# Changing a minibinder against a Bacteroides DUF488 domain-containing protein

Target sequence: MEIYTSYFGKLKRLQESNILPVSITVIPPRWFGGRTYVELAPRRGMLGLSSDEYRKEFSKILRMNSPMKVYKDLEIMVRNDKKVAIALLCYESPEKFCHRHLVAEWFMEKLGIEVREFDYVPKIEAPVPEQLNLF

Starting binder: QQPMFSDMIRAQALDRVFEKYGVSPEAEQELWEKYQDLPLTEEQFRQGIAEVARRSGLSERQIREAVREIMRLGFGQ

Backbone model:
């Protein structure tokens, strides 16, 4: 079973690829009707932490989980939904750090499983003139 | 340095604005599907604001202000 990391912005591409989207956030977008695996979600008190503090706190969450049990839970979901792979979703775009990347490191460290970001190619950044218009 | 959850906070604020102005989850998902290859926040945010303004009869500026107020109130998790 292949495991990817991705984000809610790729949902259509994941579905078109027959990949099971699973949220690892406590509160997914209200329009996301897919499965959630909250055991890998950050806790409420972690919002606003620095990157270093976040890594330390999320490591505690990972230590509370058996990697093999998590892998088997995900495998059951993929089998039950008749998908070819799974993607663990959070909100952040691929250029930004988020806890899904800590999960990827954890699977490699504990089980020797490579977890890649789905369909990600780094881009040369262009100016973002409309960013001020969002706020 | 950007906050760890900036995309999440903006997305959740937009969810709340859509809910406040009666945009269905299905209609919101349709907007999201149009811009799935973009970062969640930029194109979906822009189009979401325009859609809420159109449905509510409010200006895009009024909707942007509503979103900023929700974000200032600190919707997390």

All structures and outcomes here are computed predictions, not laboratory measurements.

## 1. F18W, Q36M, Q77M

Binder F18 (helix 1) grazes target R30, Q36 (helix 2) brushes the target around G9, and terminal Q77 just reaches target R44. What follows from changing all three?

Result: The mutant is inferior by the score, so the starting design remains the baseline. With no reliable pose, the cause stays open.

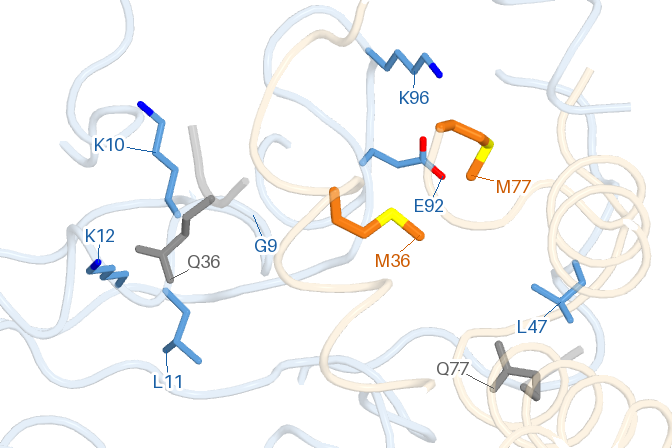
Q36M and Q77M overlaid on the baseline pose near target G9, K12 and L47, with old side chains gray, new ones orange and target residues blue. Dashes in these pictures mark polar contacts in a single prediction; some don't hold up in repeat predictions, and the text doesn't count them.

## 2. V23Q

Binder V23, in a loop, hydrogen-bonds to target R30 through its backbone. Does its side chain matter?

Result: Predicted affinity is lower, the pose is uncertain, and valine stays. Glutamine may disturb the loop shape that presents the backbone to R30.

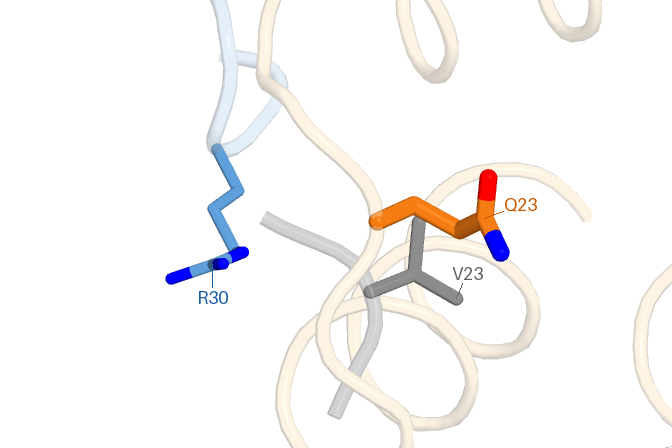
V23Q beside target R30.

## 3. A11D, E19D, E28M

In helix 1, binder A11 touches target Y91 and E19 touches target R30. In helix 2, E28 salt-bridges to R30 and rests against target W31. How does this mutant fare?

Result: It is predicted to destabilize the complex and is dropped, with no dependable pose. Placing a charge against Y91 or removing the salt bridge could each contribute.

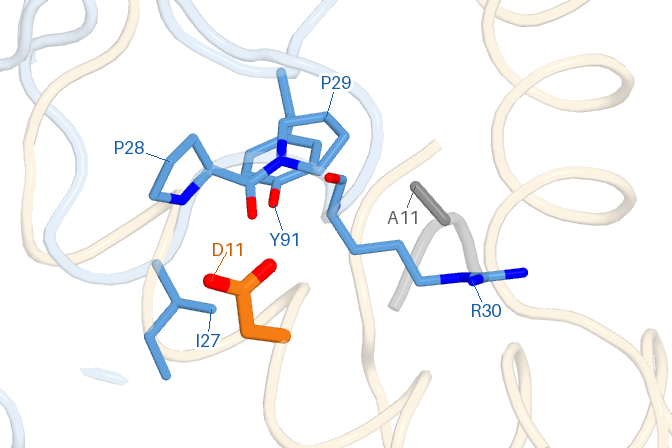
A11D overlaid on the baseline pose near target P29 and Y91.

## 4. E28P

Can proline replace binder E28 against target R30 and W31?

Result: Proline is predicted to diminish binding and is not kept. The binder cannot be placed reliably, perhaps because proline strains helix 2 and offers R30 no polar partner.

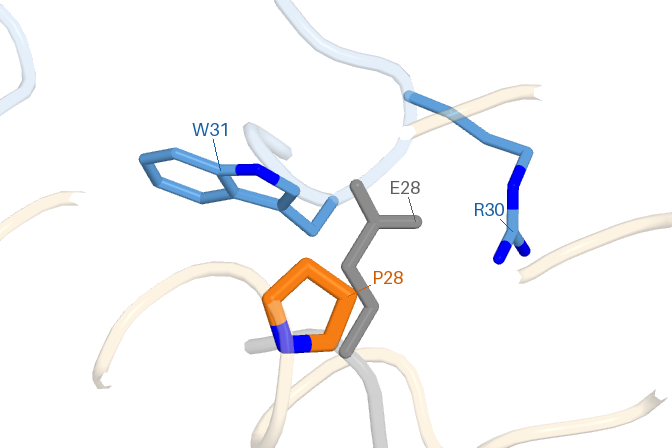
E28P beside target R30 and W31.

## 5. F18M, E19R, E28F

Binder F18 grazes target R30, E19 lies against it, and E28 pairs with its charge. What happens when all three change?

Result: Predicted affinity is lower, no clear pose emerges, and the baseline stands. Removing two acids and adding an arginine probably makes this face less welcoming to positive R30.

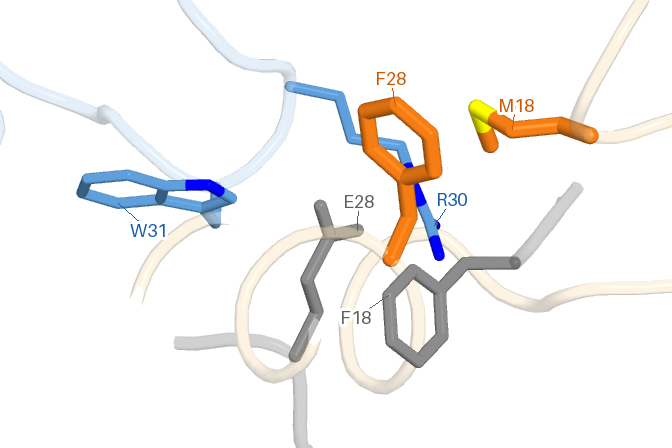
E28F and F18M overlaid on the baseline pose near target R30 and W31.

## 6. R68Y, Q77I

Binder R68 (helix 4) has no lasting target contact, and Q77 only brushes target R44. What do more hydrophobic residues do here?

Result: The mutant is about level by the score and is not adopted. The pose shifts: I77 forms a backbone hydrogen bond with target N133, binder L14 and F18 meet target F135, and binder Q36 meets target Y7. These extra contacts bring no clear predicted gain.

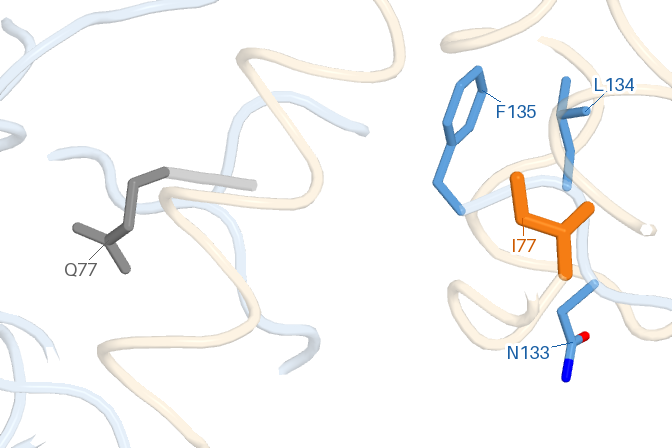
Q77I near target N133, L134 and F135, with the old binder overlaid on the new pose.

## 7. D15R, F18T, Q29W

Binder D15 (helix 1) touches target P29 and R30 and hydrogen-bonds to the R30 backbone. Binder F18 grazes R30, and Q29 (helix 2) touches target W31. How do the replacements compare?

Result: They are predicted to diminish binding and are discarded. No pose is trustworthy, but arginine plausibly loses the backbone bond and repels R30.

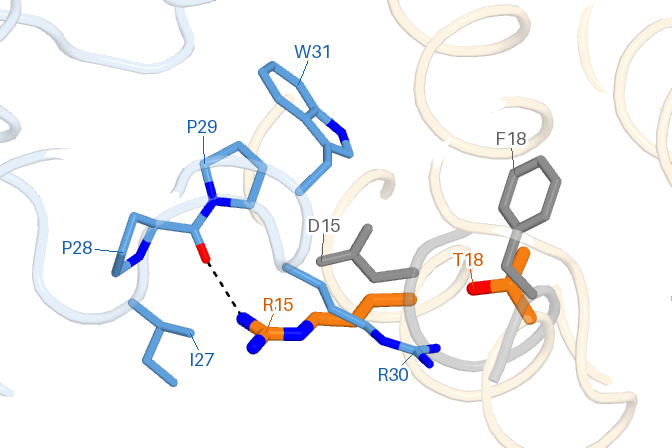
D15R and F18T near target P29, R30 and W31.

## 8. E28K, R46H

Binder E28 pairs with target R30, while R46 (helix 3) has no steady partner on the target. What do lysine and histidine do?

Result: This mutant is inferior by the score, lacks a reliable pose and is set aside. Repulsion between binder K28 and target R30 is a likely contributor.

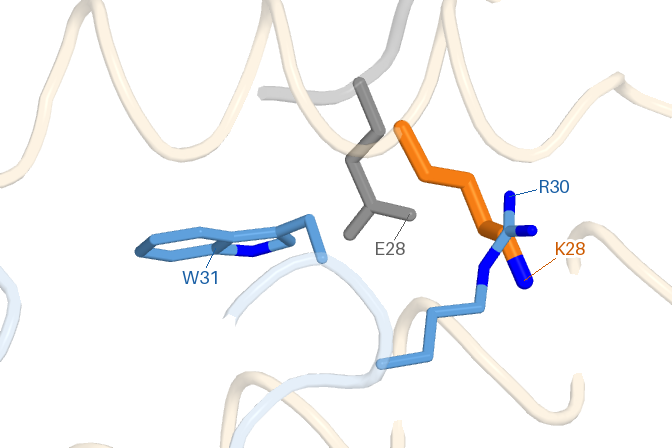
E28K overlaid on the baseline pose near target R30 and W31.

## 9. E28T

Binder E28 contacts target W31 and salt-bridges to target R30. How does small, neutral threonine perform?

Result: Predicted affinity is far higher, and E28T enters the baseline. T28 keeps the W31 contact without the salt bridge. In a shifted pose, binder S6 hydrogen-bonds to target K96, binder D7 meets target Y91, and the binder M8 backbone bonds to target E92. The gain may come from this reseating of helix 1.

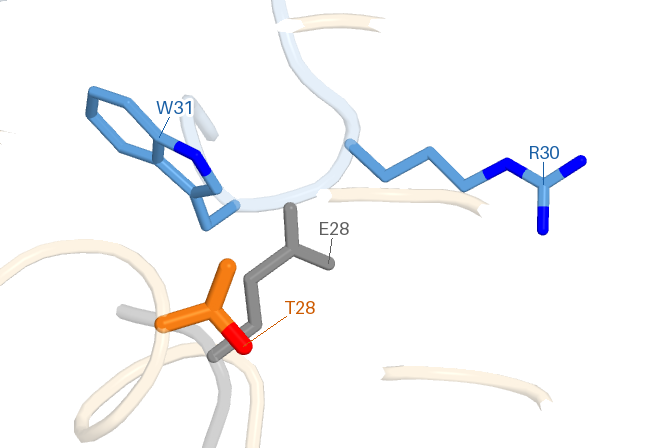
E28T beside target R30 and W31.

## 10. T28I, L38M, F45W

Binder T28 touches target W31, L38 (helix 2) grazes target L132 and N133, and F45 (helix 3) lies against target L132 and L134. What does this hydrophobic trio do?

Result: It is predicted to destabilize the complex greatly and is dropped. No dependable pose remains. Tryptophan may crowd the target's tail, or isoleucine may suit the R30 surroundings poorly.

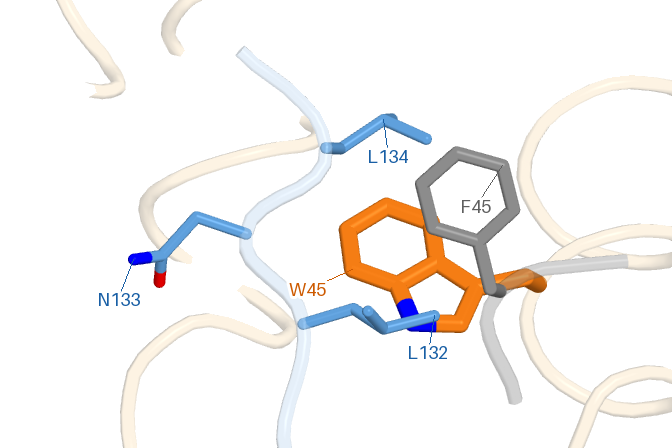
F45W overlaid on the baseline pose near target L132, N133 and L134.

## 11. F5I, E19Q, L31Y

Binder F5, in the opening loop, contacts target L47 and Y54. Binder E19 now salt-bridges to target R30, and L31 (helix 2) touches target F135. How does the mutant compare?

Result: Predicted affinity is lower, so the baseline holds. I5 keeps L47 but loses Y54, Q19 trades the salt bridge for a hydrogen bond, and Y31 leaves F135. Binder Q12 gains hydrogen bonds, but binder S6, R10 and L14 lose contacts. The scattered losses probably outweigh the gains.

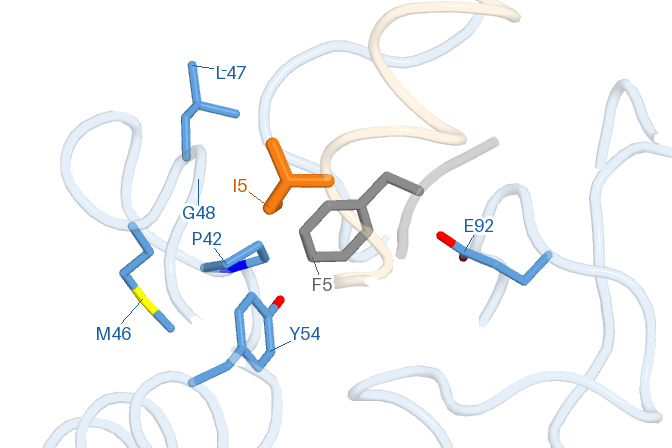
F5I near target L47 and Y54.

## 12. E51I, S56A

Binder E51 and S56, both in helix 3, make no persistent target contact. Does changing them matter?

Result: The pair is predicted to boost binding greatly and joins the baseline. I51 settles against target F135, while A56 still has no steady contact. As the pose shifts, binder K34 and Q36 bond to the backbones of target L134 and G9, while binder D7, R10 and L14 lose contacts. Isoleucine likely suits the aromatic ring better than glutamate, though alanine may also help by favoring the helix.

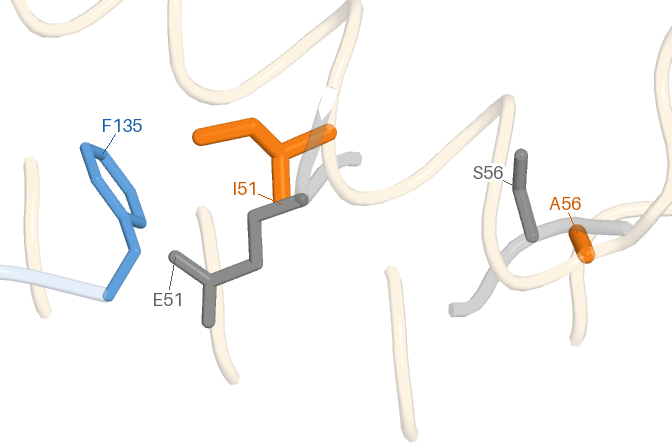
E51I and S56A with target F135, the old binder overlaid on the new pose.

## 13. S24L, Q29L, D37Y

Binder loop residue S24 grazes target R30, and Q29 touches target W31. Binder D37 (helix 2) hydrogen-bonds to target Y7, touches K10 and salt-bridges to R13. What do less polar residues achieve?

Result: The mutant is inferior by the score and is not kept. Both leucines preserve the old contacts. Y37 touches K10 and hydrogen-bonds to R13 but loses Y7. Binder E33 takes over the R13 salt bridge while releasing target G9 and K12, possibly a poor exchange.

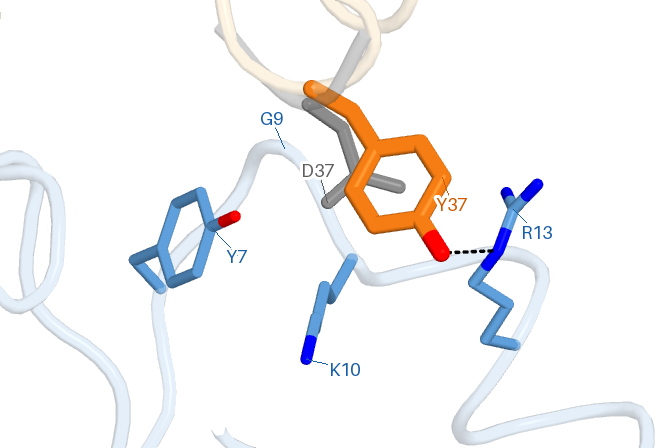
D37Y near target Y7, K10 and R13.

## 14. D15Q, E33Q

Binder D15 holds target R30 by a salt bridge and a bond to its backbone. Binder E33 (helix 2) touches target G9 and bonds to the K12 backbone. Can amides replace these acids?

Result: Predicted affinity is far lower, and both acids stay. The pose shifts, Q15 retains only the backbone bond, and Q33 merely brushes its partners. Binder V23, P25 and T28 also lose R30 contacts, suggesting that one or both acids help seat the binder.

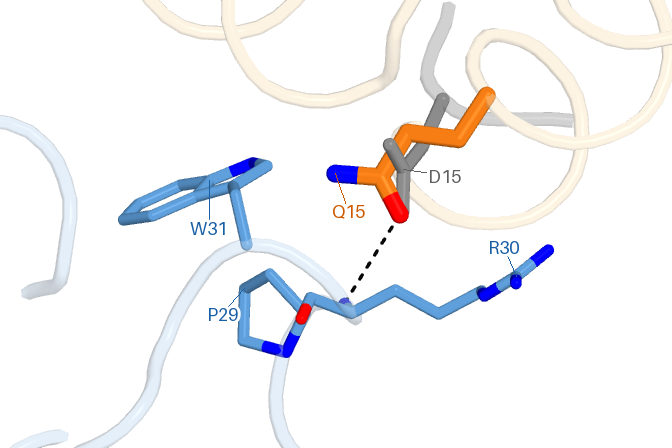
D15Q near target P29, R30 and W31.

## 15. F18E, D37A, G48Y

Binder F18 grazes target R30, D37 engages target Y7, K10 and R13, and G48 (helix 3) just reaches target F135. What is the combined effect?

Result: The mutant is far inferior by the score and is discarded. Without a reliable pose, lost polar bonds at binder position 37, crowding at 48 and disturbed packing at 18 are all possibilities.

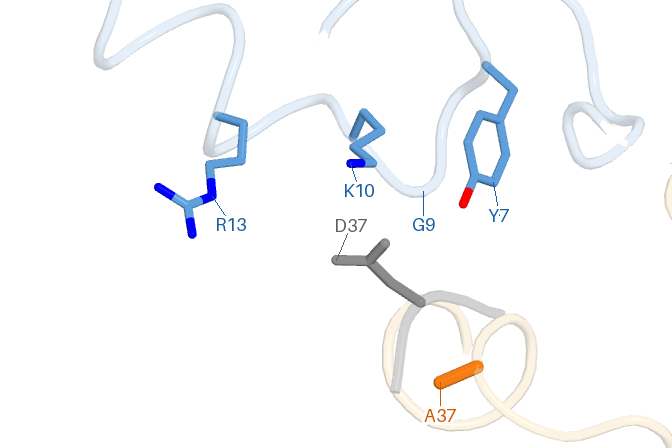
D37A near target Y7, K10 and R13.

## 16. E19Q

In this baseline, binder E19 rests against target R30 without a salt bridge. What does removing its charge do?

Result: Predicted affinity is essentially unchanged, and E19 stays. Q19 hydrogen-bonds to R30, perhaps offsetting the R30 interactions lost by binder D15, V23 and P25. This hints that F5I or L31Y drove the decline in mutant 11, although that baseline differs.

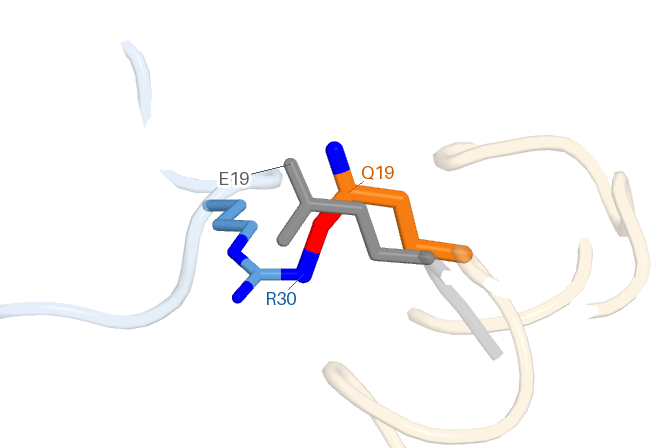
E19Q beside target R30.

## 17. E19D, T28E, D37E

Binder E19 touches target R30, T28 hydrogen-bonds to it and touches target W31, and D37 engages target Y7, K10 and R13. How does this arrangement of acids fare?

Result: It is predicted to stabilize the complex and becomes the baseline. D19 and E28 both salt-bridge to R30, while binder D15 loses its bridge and gains target P29. E37 keeps only the R13 bridge, and binder D7 regains target Y91. Better charge pairing around R30 may explain the gain, but no change is isolated. Given mutant 9, the preferred residue at 28 seems to depend on its surroundings.

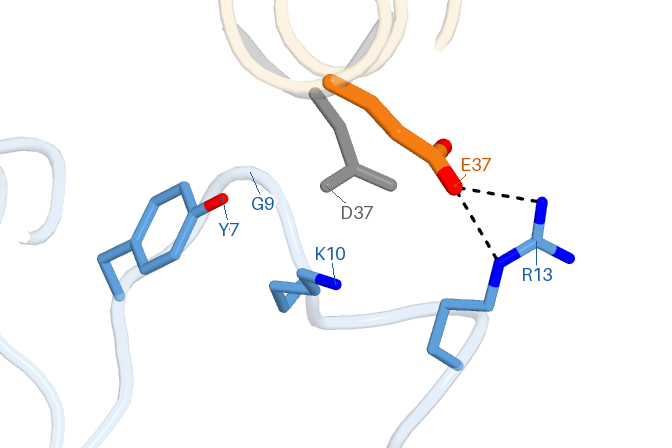
D37E near target Y7, K10 and R13.

## 18. Q2D, E33D, K34L

Binder Q2, in the opening loop, grazes target K96, and E33 contacts target G9 and K12. Binder K34 (helix 2) bonds to the target L134 backbone and touches F135. What do these changes yield?

Result: The mutant roughly ties by the score and is not adopted. D2 salt-bridges to K96 and D33 to K12, while L34 loses the target's tail. The gains and losses appear to cancel.

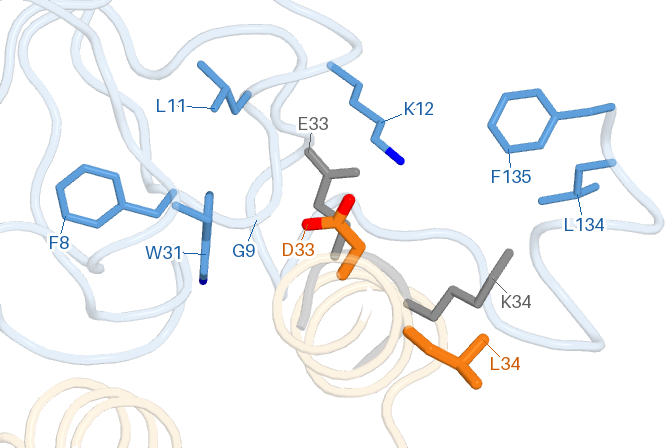
E33D and K34L near target G9, K12, L134 and F135.

## 19. P25A, R55Q

Binder P25 (helix 2) lies against target R30 and W31, and R55 (helix 3) bonds to the target F135 backbone. How much do they matter?

Result: Predicted binding hardly moves, and the baseline stands. A25 keeps W31 alone, and Q55 only brushes F135. A new bond from the binder S24 backbone to R30 may compensate.

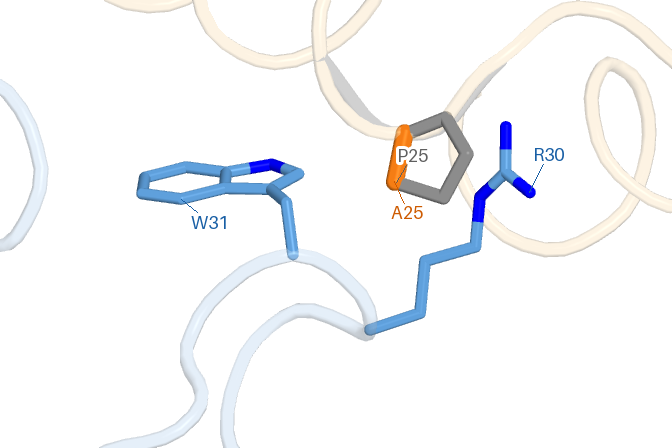
P25A beside target R30 and W31.

## The final design and what the target wants

The best design is mutant 17, far superior to the start by the score and modelled with a confident interface. It carries E19D, D37E, E51I and S56A, with position 28 back at glutamate.

Final binder: QQPMFSDMIRAQALDRVFDKYGVSPEAEQELWEKYQELPLTEEQFRQGIAIVARRAGLSERQIREAVREIMRLGFGQ

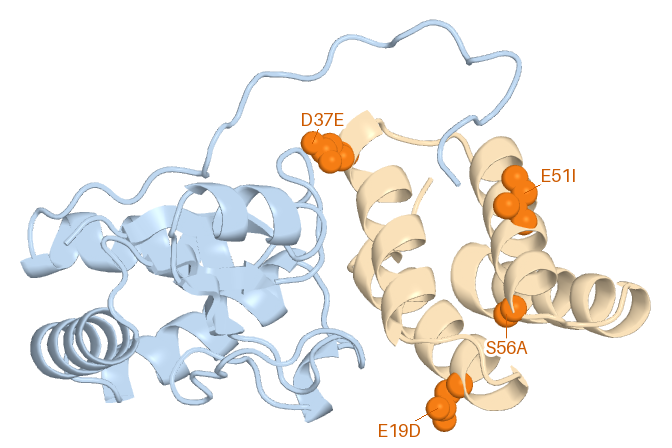
The final complex, with the target pale blue, the binder pale orange and side chains that differ from the start as orange spheres.

The predictions favor an acidic cluster around target R30, supplied by binder D15, D19 and E28 and supported by the V23 backbone. Binder P25, E28, Q29 and W32 cover target W31. Farther along helix 2, they favor acids at 33 and 37, facing target K12 and R13.

Hydrophobic contacts complete the modelled interface: binder M4, F5, M8 and A11 cover the patch of target L47, Y54 and Y91, while binder L31, L38 and I51 meet target L134 and F135. Polar binder S6 and D7 engage target K96.

The predictions disfavor positive charge near target R30, proline at binder position 28 and glutamine at 23. Mutants that remove the acid at 15 or 37 also have lower predicted affinity, although this evidence, like that on positive charge, comes from combined changes.